Engineer: What surface does the nanobody cover on this target, a secreted protein from leotiomyceta?

The target sequence is MQLINFYALTVLATSALAADCFGNGNKDVGKFITAYWDARERMCSNSGCTYQEACTTSGSFTVKGLGVDTILNVEIKRKNTGGKKGFKDCWDATEDIINQCPKGGSKQLSGSWEANGQLYTVNGYFSFN

The starting nanobody is EVQLVESGGGLVQPGGSLTLSCAASGFTFDDYFDAWYRQAPGKKRELVAGILFWGNKKYMDSVKGRFTISRDNAKNSVYLQMNSLRAEDTAVYYCARLDFVFDGGVYIKPSWGQGTLVTVSS

The predicted pose of the binder on its target:
């Protein structure tokens, strides 16, 4: 019969486990992935960010050649969504976004993770120098 | 292996216009970065215009406002509209499709077309 009470299964499965990926994909994003890890490190190790209502950090990775620089730019934003101040999920949430979105099967450059009164957004885009 | 074929070159008077086309064939991905380069006699090949997958574009200063790069993903083709042509635009124009490869680091591996000659002369 029933879809096995999807609500109950959804609640158990969605307990801060999945990122929502968005934006365009790119087959090469994994080759630029240090931009994501750098932005993550700057956010989750920065004590100033952990005390702010909202915080943004960035990272980039540049490949030179053929007369141009090709740059992956990454911006990570964190925001309190339930009035809470803590960032105890910063490392895990941003890691989930990075592993599930740019490193995931879709290769999507951006993603978000929201739980426990916290929203993390990772936004990636390529540019020329 | 992607193969690129340029077309649309020719002889044109100063102030004239040409459209260059680059048709890609073989195994291709929708998310390539594409560019036009040119090489005048006795000079190194130089970037003319580049286009990222989602439409962000770059032009060399001397062609800004005169040239437009575009891409049609459904036709797997890249175009260069060249307006207000000048004698200094005379060159062989090359289409390039850029791929990024990992081999101890990340570097750019281009696939090149054979080139199409543009001559701007009275």

Analyst: Numbering sequentially along each chain, CDR3 covers a largely hydrophobic patch around target F32, V63 and T70, and joins the framework against the target loop bearing L66 and V68. CDR1 meets a polar loop at target K27, while CDR2 lies along target strand residues F126 to F128. All structures and binding outcomes here come from computation, and none is measured.

Engineer: The first step is F100Y, in CDR3. What happens?

Analyst: Predicted affinity is lower. Like phenylalanine, tyrosine rests against target D28, F32, V63 and T70, with its backbone hydrogen-bonded to target K31. It adds a hydrogen bond to T70, but binder K58 loses one to the backbone of target N129. The new bond may not repay the cost of burying a hydroxyl.

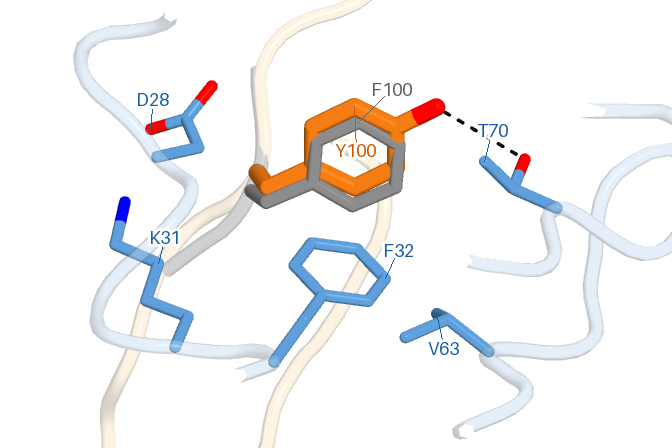
F100Y, with the old side chain gray, the new one orange, and target D28, K31, F32, V63 and T70 blue. Throughout, dashed lines are the polar contacts of just the one model drawn; some don't hold up in repeat predictions, and the text doesn't count them.

Engineer: What about Y107P, further along CDR3?

Analyst: It is expected to be a much weaker binder. The tyrosine only grazes target V63, yet the variant has no reliable bound arrangement. Proline restricts the backbone, so it may distort the loop that positions binder V106 and I108.

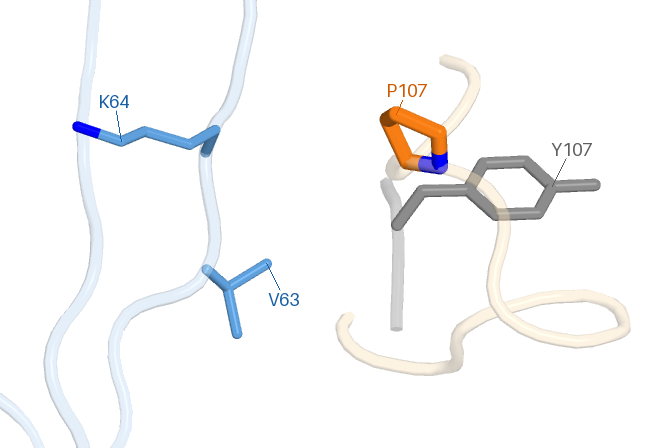
Y107P beside target V63 and K64.

Engineer: And G50R, in CDR2?

Analyst: It is predicted to be very harmful. Glycine makes marginal contact with target F128, and the arginine variant cannot be placed with confidence. There is probably too little room for a long, charged side chain.

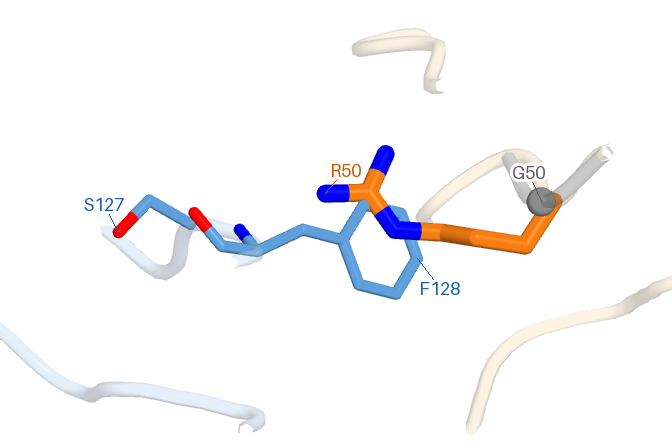
G50R laid onto the earlier pose, near target S127 and F128.

Engineer: How does F100M fare?

Analyst: Predicted affinity is far lower. The ring lay against target F32 and V63, and with methionine no dependable complex emerges. Since methionine is also hydrophobic, the ring's flat, rigid shape probably matters.

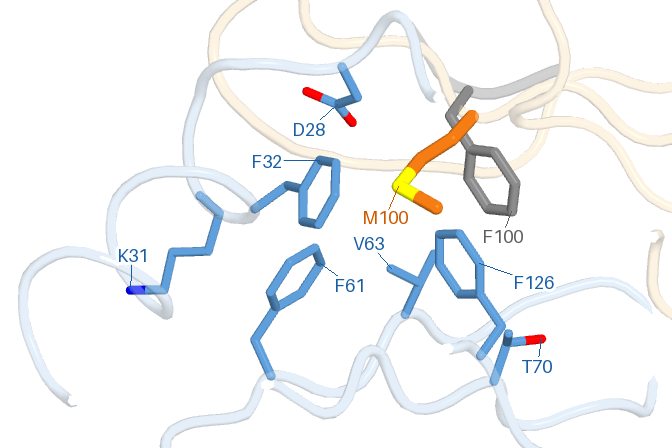
F100M among target D28, K31, F32, V63 and T70.

Engineer: What does F33E do in CDR1?

Analyst: It is expected to reduce affinity sharply. Binder F33 leans on target T70, whereas the variant's placement is uncertain. A carboxylate may be hard to accommodate near the hydrophobic target residues V68, F126 and F128.

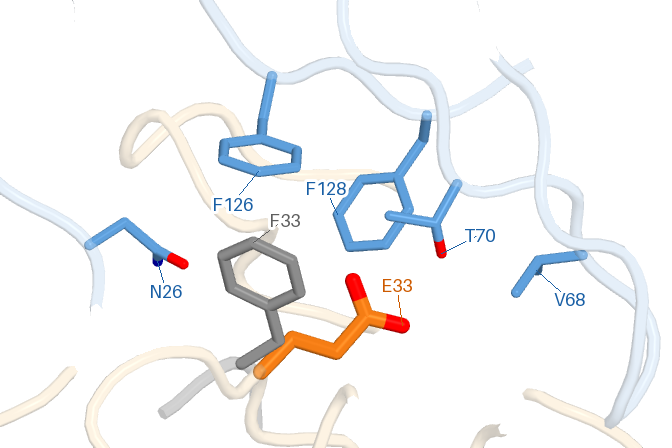
F33E laid onto the earlier pose, with target N26, V68, T70, F126 and F128.

Engineer: Suppose F100L and P110L come together.

Analyst: That variant is expected to be a far weaker binder. Binder F100 covered the patch around target F32, and P110 touched target L66, but the replacements' contacts are unresolved. Losing the ring or loosening CDR3 could each contribute.

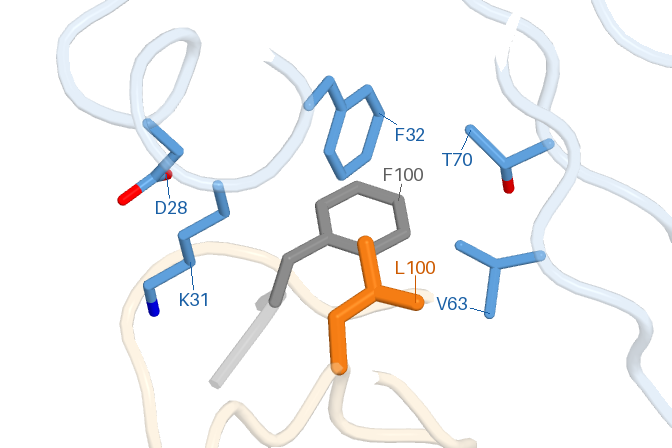
F100L with target D28, K31, F32, V63 and T70.

Engineer: And I51F with F100K?

Analyst: The pair is predicted to be very harmful, leaving no credible binding geometry. Binder I51, in CDR2, only brushed target F128. Lysine would bring charge to the ring's place beside target F32 and V63, a plausible penalty, though the two mutations' effects cannot be separated.

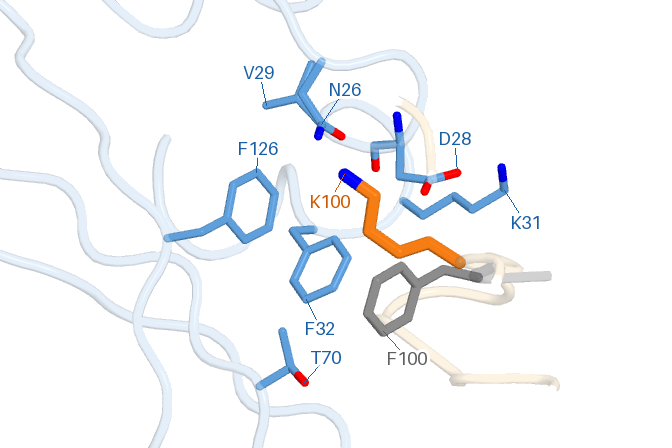
F100K laid onto the earlier pose, near target D28, K31, F32 and T70.

Engineer: What about F100P alone?

Analyst: Predicted affinity is much lower, and the complex is poorly defined. Proline's small ring probably cannot span target D28, F32, V63 and T70 as phenylalanine does.

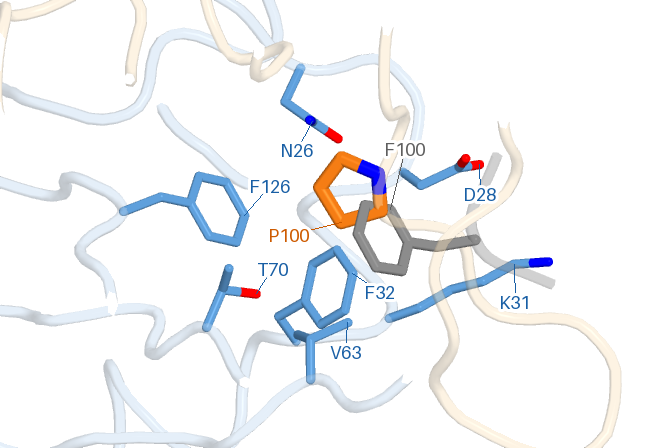
F100P among target D28, K31, F32, V63 and T70.

Engineer: And F100P paired with N56G, in CDR2?

Analyst: This is also expected to reduce affinity greatly, with no trustworthy placement. Binder N56 only skimmed target F126 to F128. Because F100P alone does similar damage, little can be concluded about the glycine.

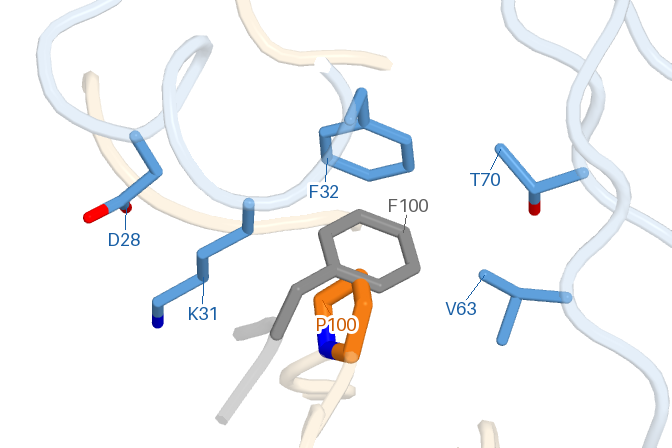
F100P beside target D28, K31, F32, V63 and T70.

Engineer: What does F100Q give?

Analyst: It is expected to be a much weaker binder. No convincing interface replaces the ring's contacts around target F32 and V63. A polar amide needs hydrogen-bond partners, which those side chains cannot offer, and that may explain the loss.

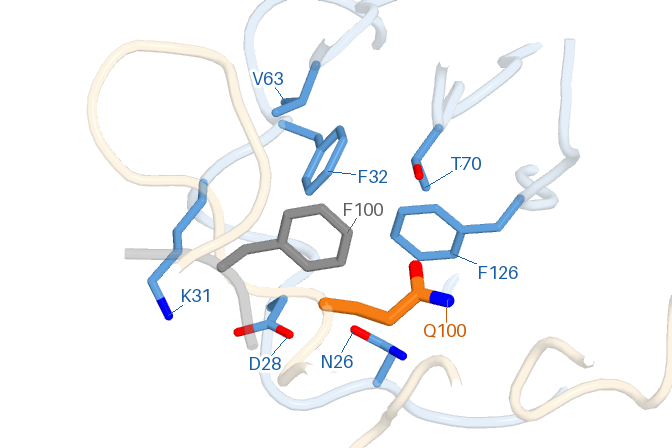
F100Q laid onto the earlier pose, with target D28, K31, F32, V63 and T70.

Engineer: How about F100P with V106S?

Analyst: Predicted affinity is lower, so the starting sequence remains the working design. Proline keeps the backbone hydrogen bond to target K31 and contact with F32, but gives up D28, V63 and T70. Binder V106 touched target K31, F61 and V63, while the smaller serine retains only V63. The contacts do not explain why this pair suffers less than F100P alone.

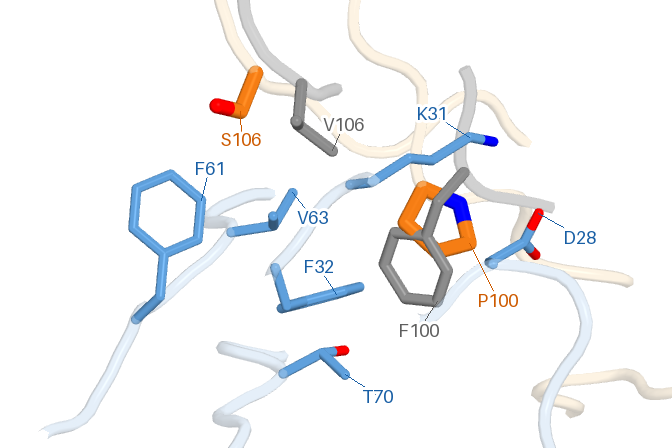
F100P and V106S with target D28, K31, F32, F61, V63 and T70.

Engineer: What does W54M do in CDR2?

Analyst: It is expected to enhance affinity, and it joins the working design. Tryptophan lay against target N24 and L109, whereas methionine meets target Y125 and F126. A flexible, sulfur-containing chain often fits well against aromatic rings. That may outweigh the loss of binder K58's hydrogen bond to target N129.

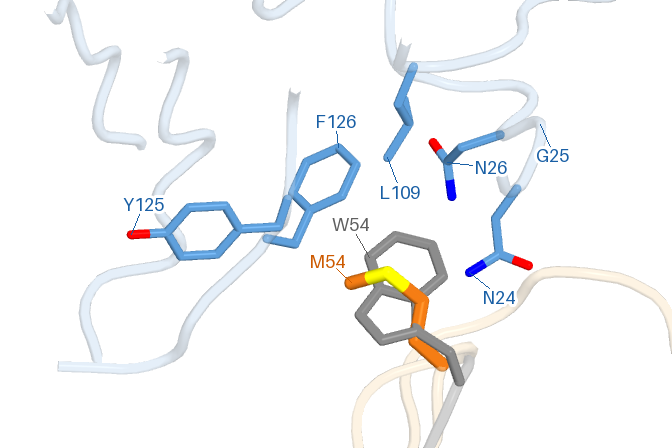
W54M near target N24, L109, Y125 and F126.

Engineer: With M54 in place, what about D31L in CDR1?

Analyst: It is predicted to be very harmful. Binder D31 nestles against target N26 and K27, making backbone-mediated hydrogen bonds with both. Leucine instead meets target D28, F32 and F126. Binder Y32 loses target K27, binder F33 trades target T70 and F126 for V68, and binder L98 gains target L66. The new hydrophobic contacts apparently cannot replace the polar attachment.

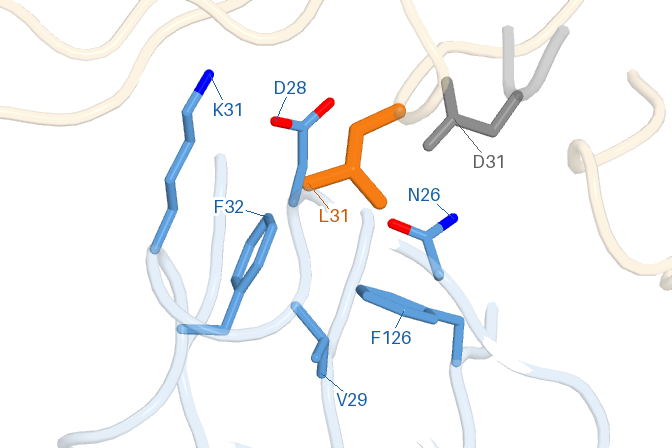
D31L with the old binder laid onto the new pose, near target N26, D28, F32 and F126.

Engineer: And D31E?

Analyst: Predicted affinity is far lower. Glutamate keeps the charge but touches target N24 in place of N26 and K27, and binder M54 loses target Y125 and F126. Together with the leucine result, this suggests the site needs aspartate's short reach as well as its polarity.

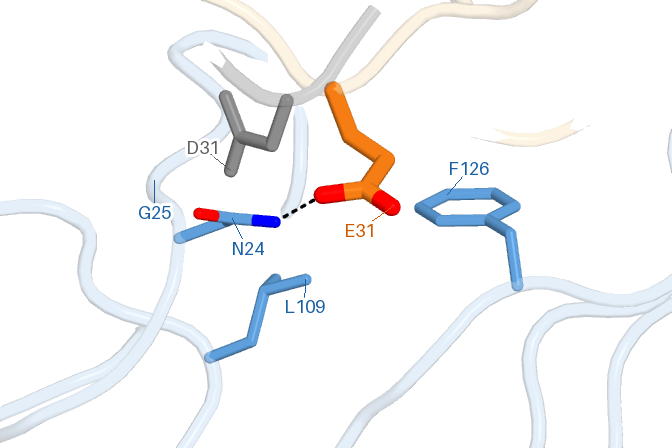
D31E with the old binder laid onto the new pose, near target N24, G25, L109 and F126.

Engineer: What follows from F53K with K58I, both in CDR2?

Analyst: They are expected to reduce affinity greatly. In the working design, F53 sits against target N24, N26 and F126, but lysine scarcely reaches target G25. Position 58 contacts target F128 either way. Binder Y32 also loses target K27, and binder M54 loses target Y125. The missing ring is a plausible cause, but neither mutation is isolated.

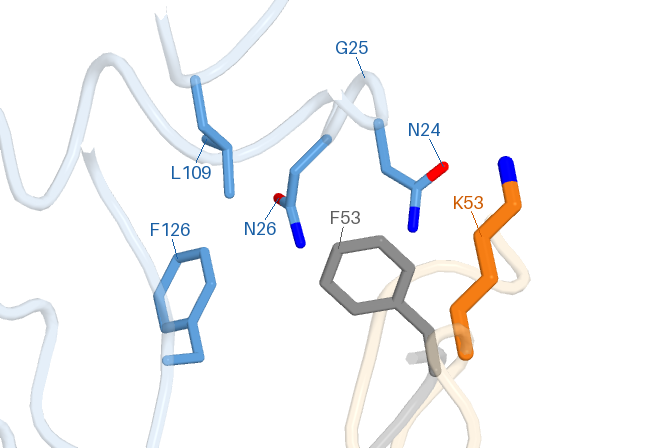
F53K beside target N24, G25, N26, L109 and F126.

Engineer: And F33N with Y107E?

Analyst: This is expected to be a stronger binder, and both mutations enter the working design. Binder F33 contacted target T70, F126 and F128, while asparagine only brushes T70. Position 107 grazes target V63 before and after. Elsewhere, binder L47 gains target G67, binder K58 hydrogen-bonds to that glycine's backbone, and binder L98 meets target V68. The nanobody may settle closer to that loop, though neither mutation can be credited alone. Unlike the earlier glutamate, asparagine brings no charge to position 33.

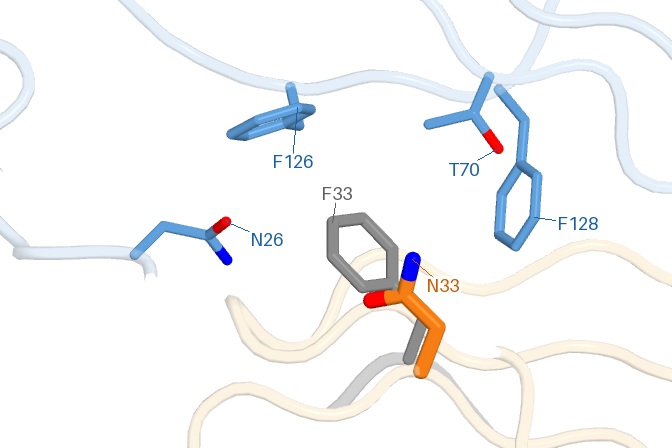
F33N with target N26, T70, F126 and F128.

Engineer: What about F100E with I108Y, in CDR3?

Analyst: Predicted affinity is much lower, and the nanobody sits differently. Glutamate forms a salt bridge with target K31 and still touches V63, but loses D28, F32 and T70. Binder I108 lay against target V63, G65, L66 and V68, whereas tyrosine finds no lasting contact. A salt bridge probably cannot compensate for so much lost packing.

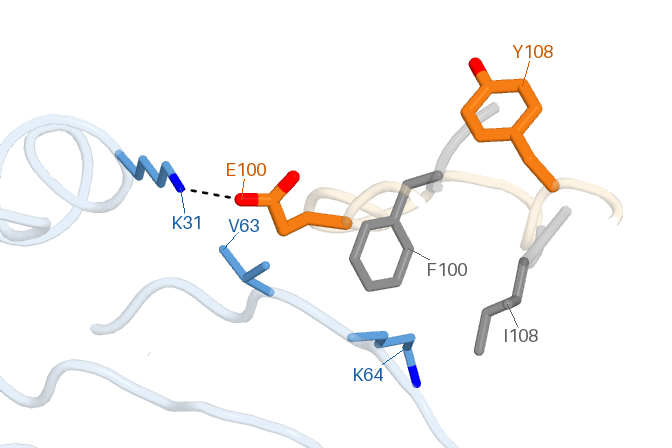
F100E and I108Y with the old binder laid onto the new pose, near target K31, V63 and K64.

Engineer: Which design comes out best overall?

Analyst: The one carrying W54M, F33N and Y107E. Its predicted affinity is far higher than the starting design's, and its interface is modelled with confidence.

Its sequence is EVQLVESGGGLVQPGGSLTLSCAASGFTFDDYNDAWYRQAPGKKRELVAGILFMGNKKYMDSVKGRFTISRDNAKNSVYLQMNSLRAEDTAVYYCARLDFVFDGGVEIKPSWGQGTLVTVSS

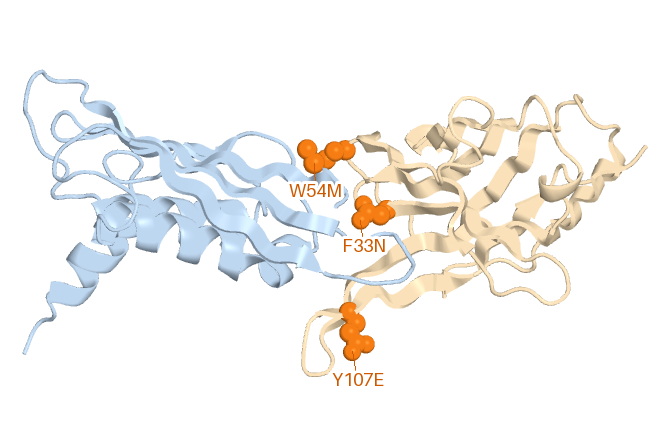
The final complex, with the target pale blue, the binder pale orange, and the side chains from F33N, W54M and Y107E as orange spheres.

Engineer: So what does this target want from a binder?

Analyst: The predictions favor phenylalanine at binder position 100 against target F32, V63 and T70, a short aspartate at 31 beside target N26 and K27, and methionine over tryptophan at 54, by target Y125 and F126. In the favored interface, hydrophobic binder residues L47, L98, V106, I108 and P110 cover target V63 to V68, while binder Y37 and K58 hydrogen-bond to that loop's backbone. Binder L52 and F53 meet target F126, and binder D99 pairs with target K27. These supporting roles rest on modelled contacts or paired mutations.

The predictions also favor N33 and E107 together. They argue against replacing binder F100 or D31, even conservatively, and against arginine at 50, glutamate at 33 or proline at 107.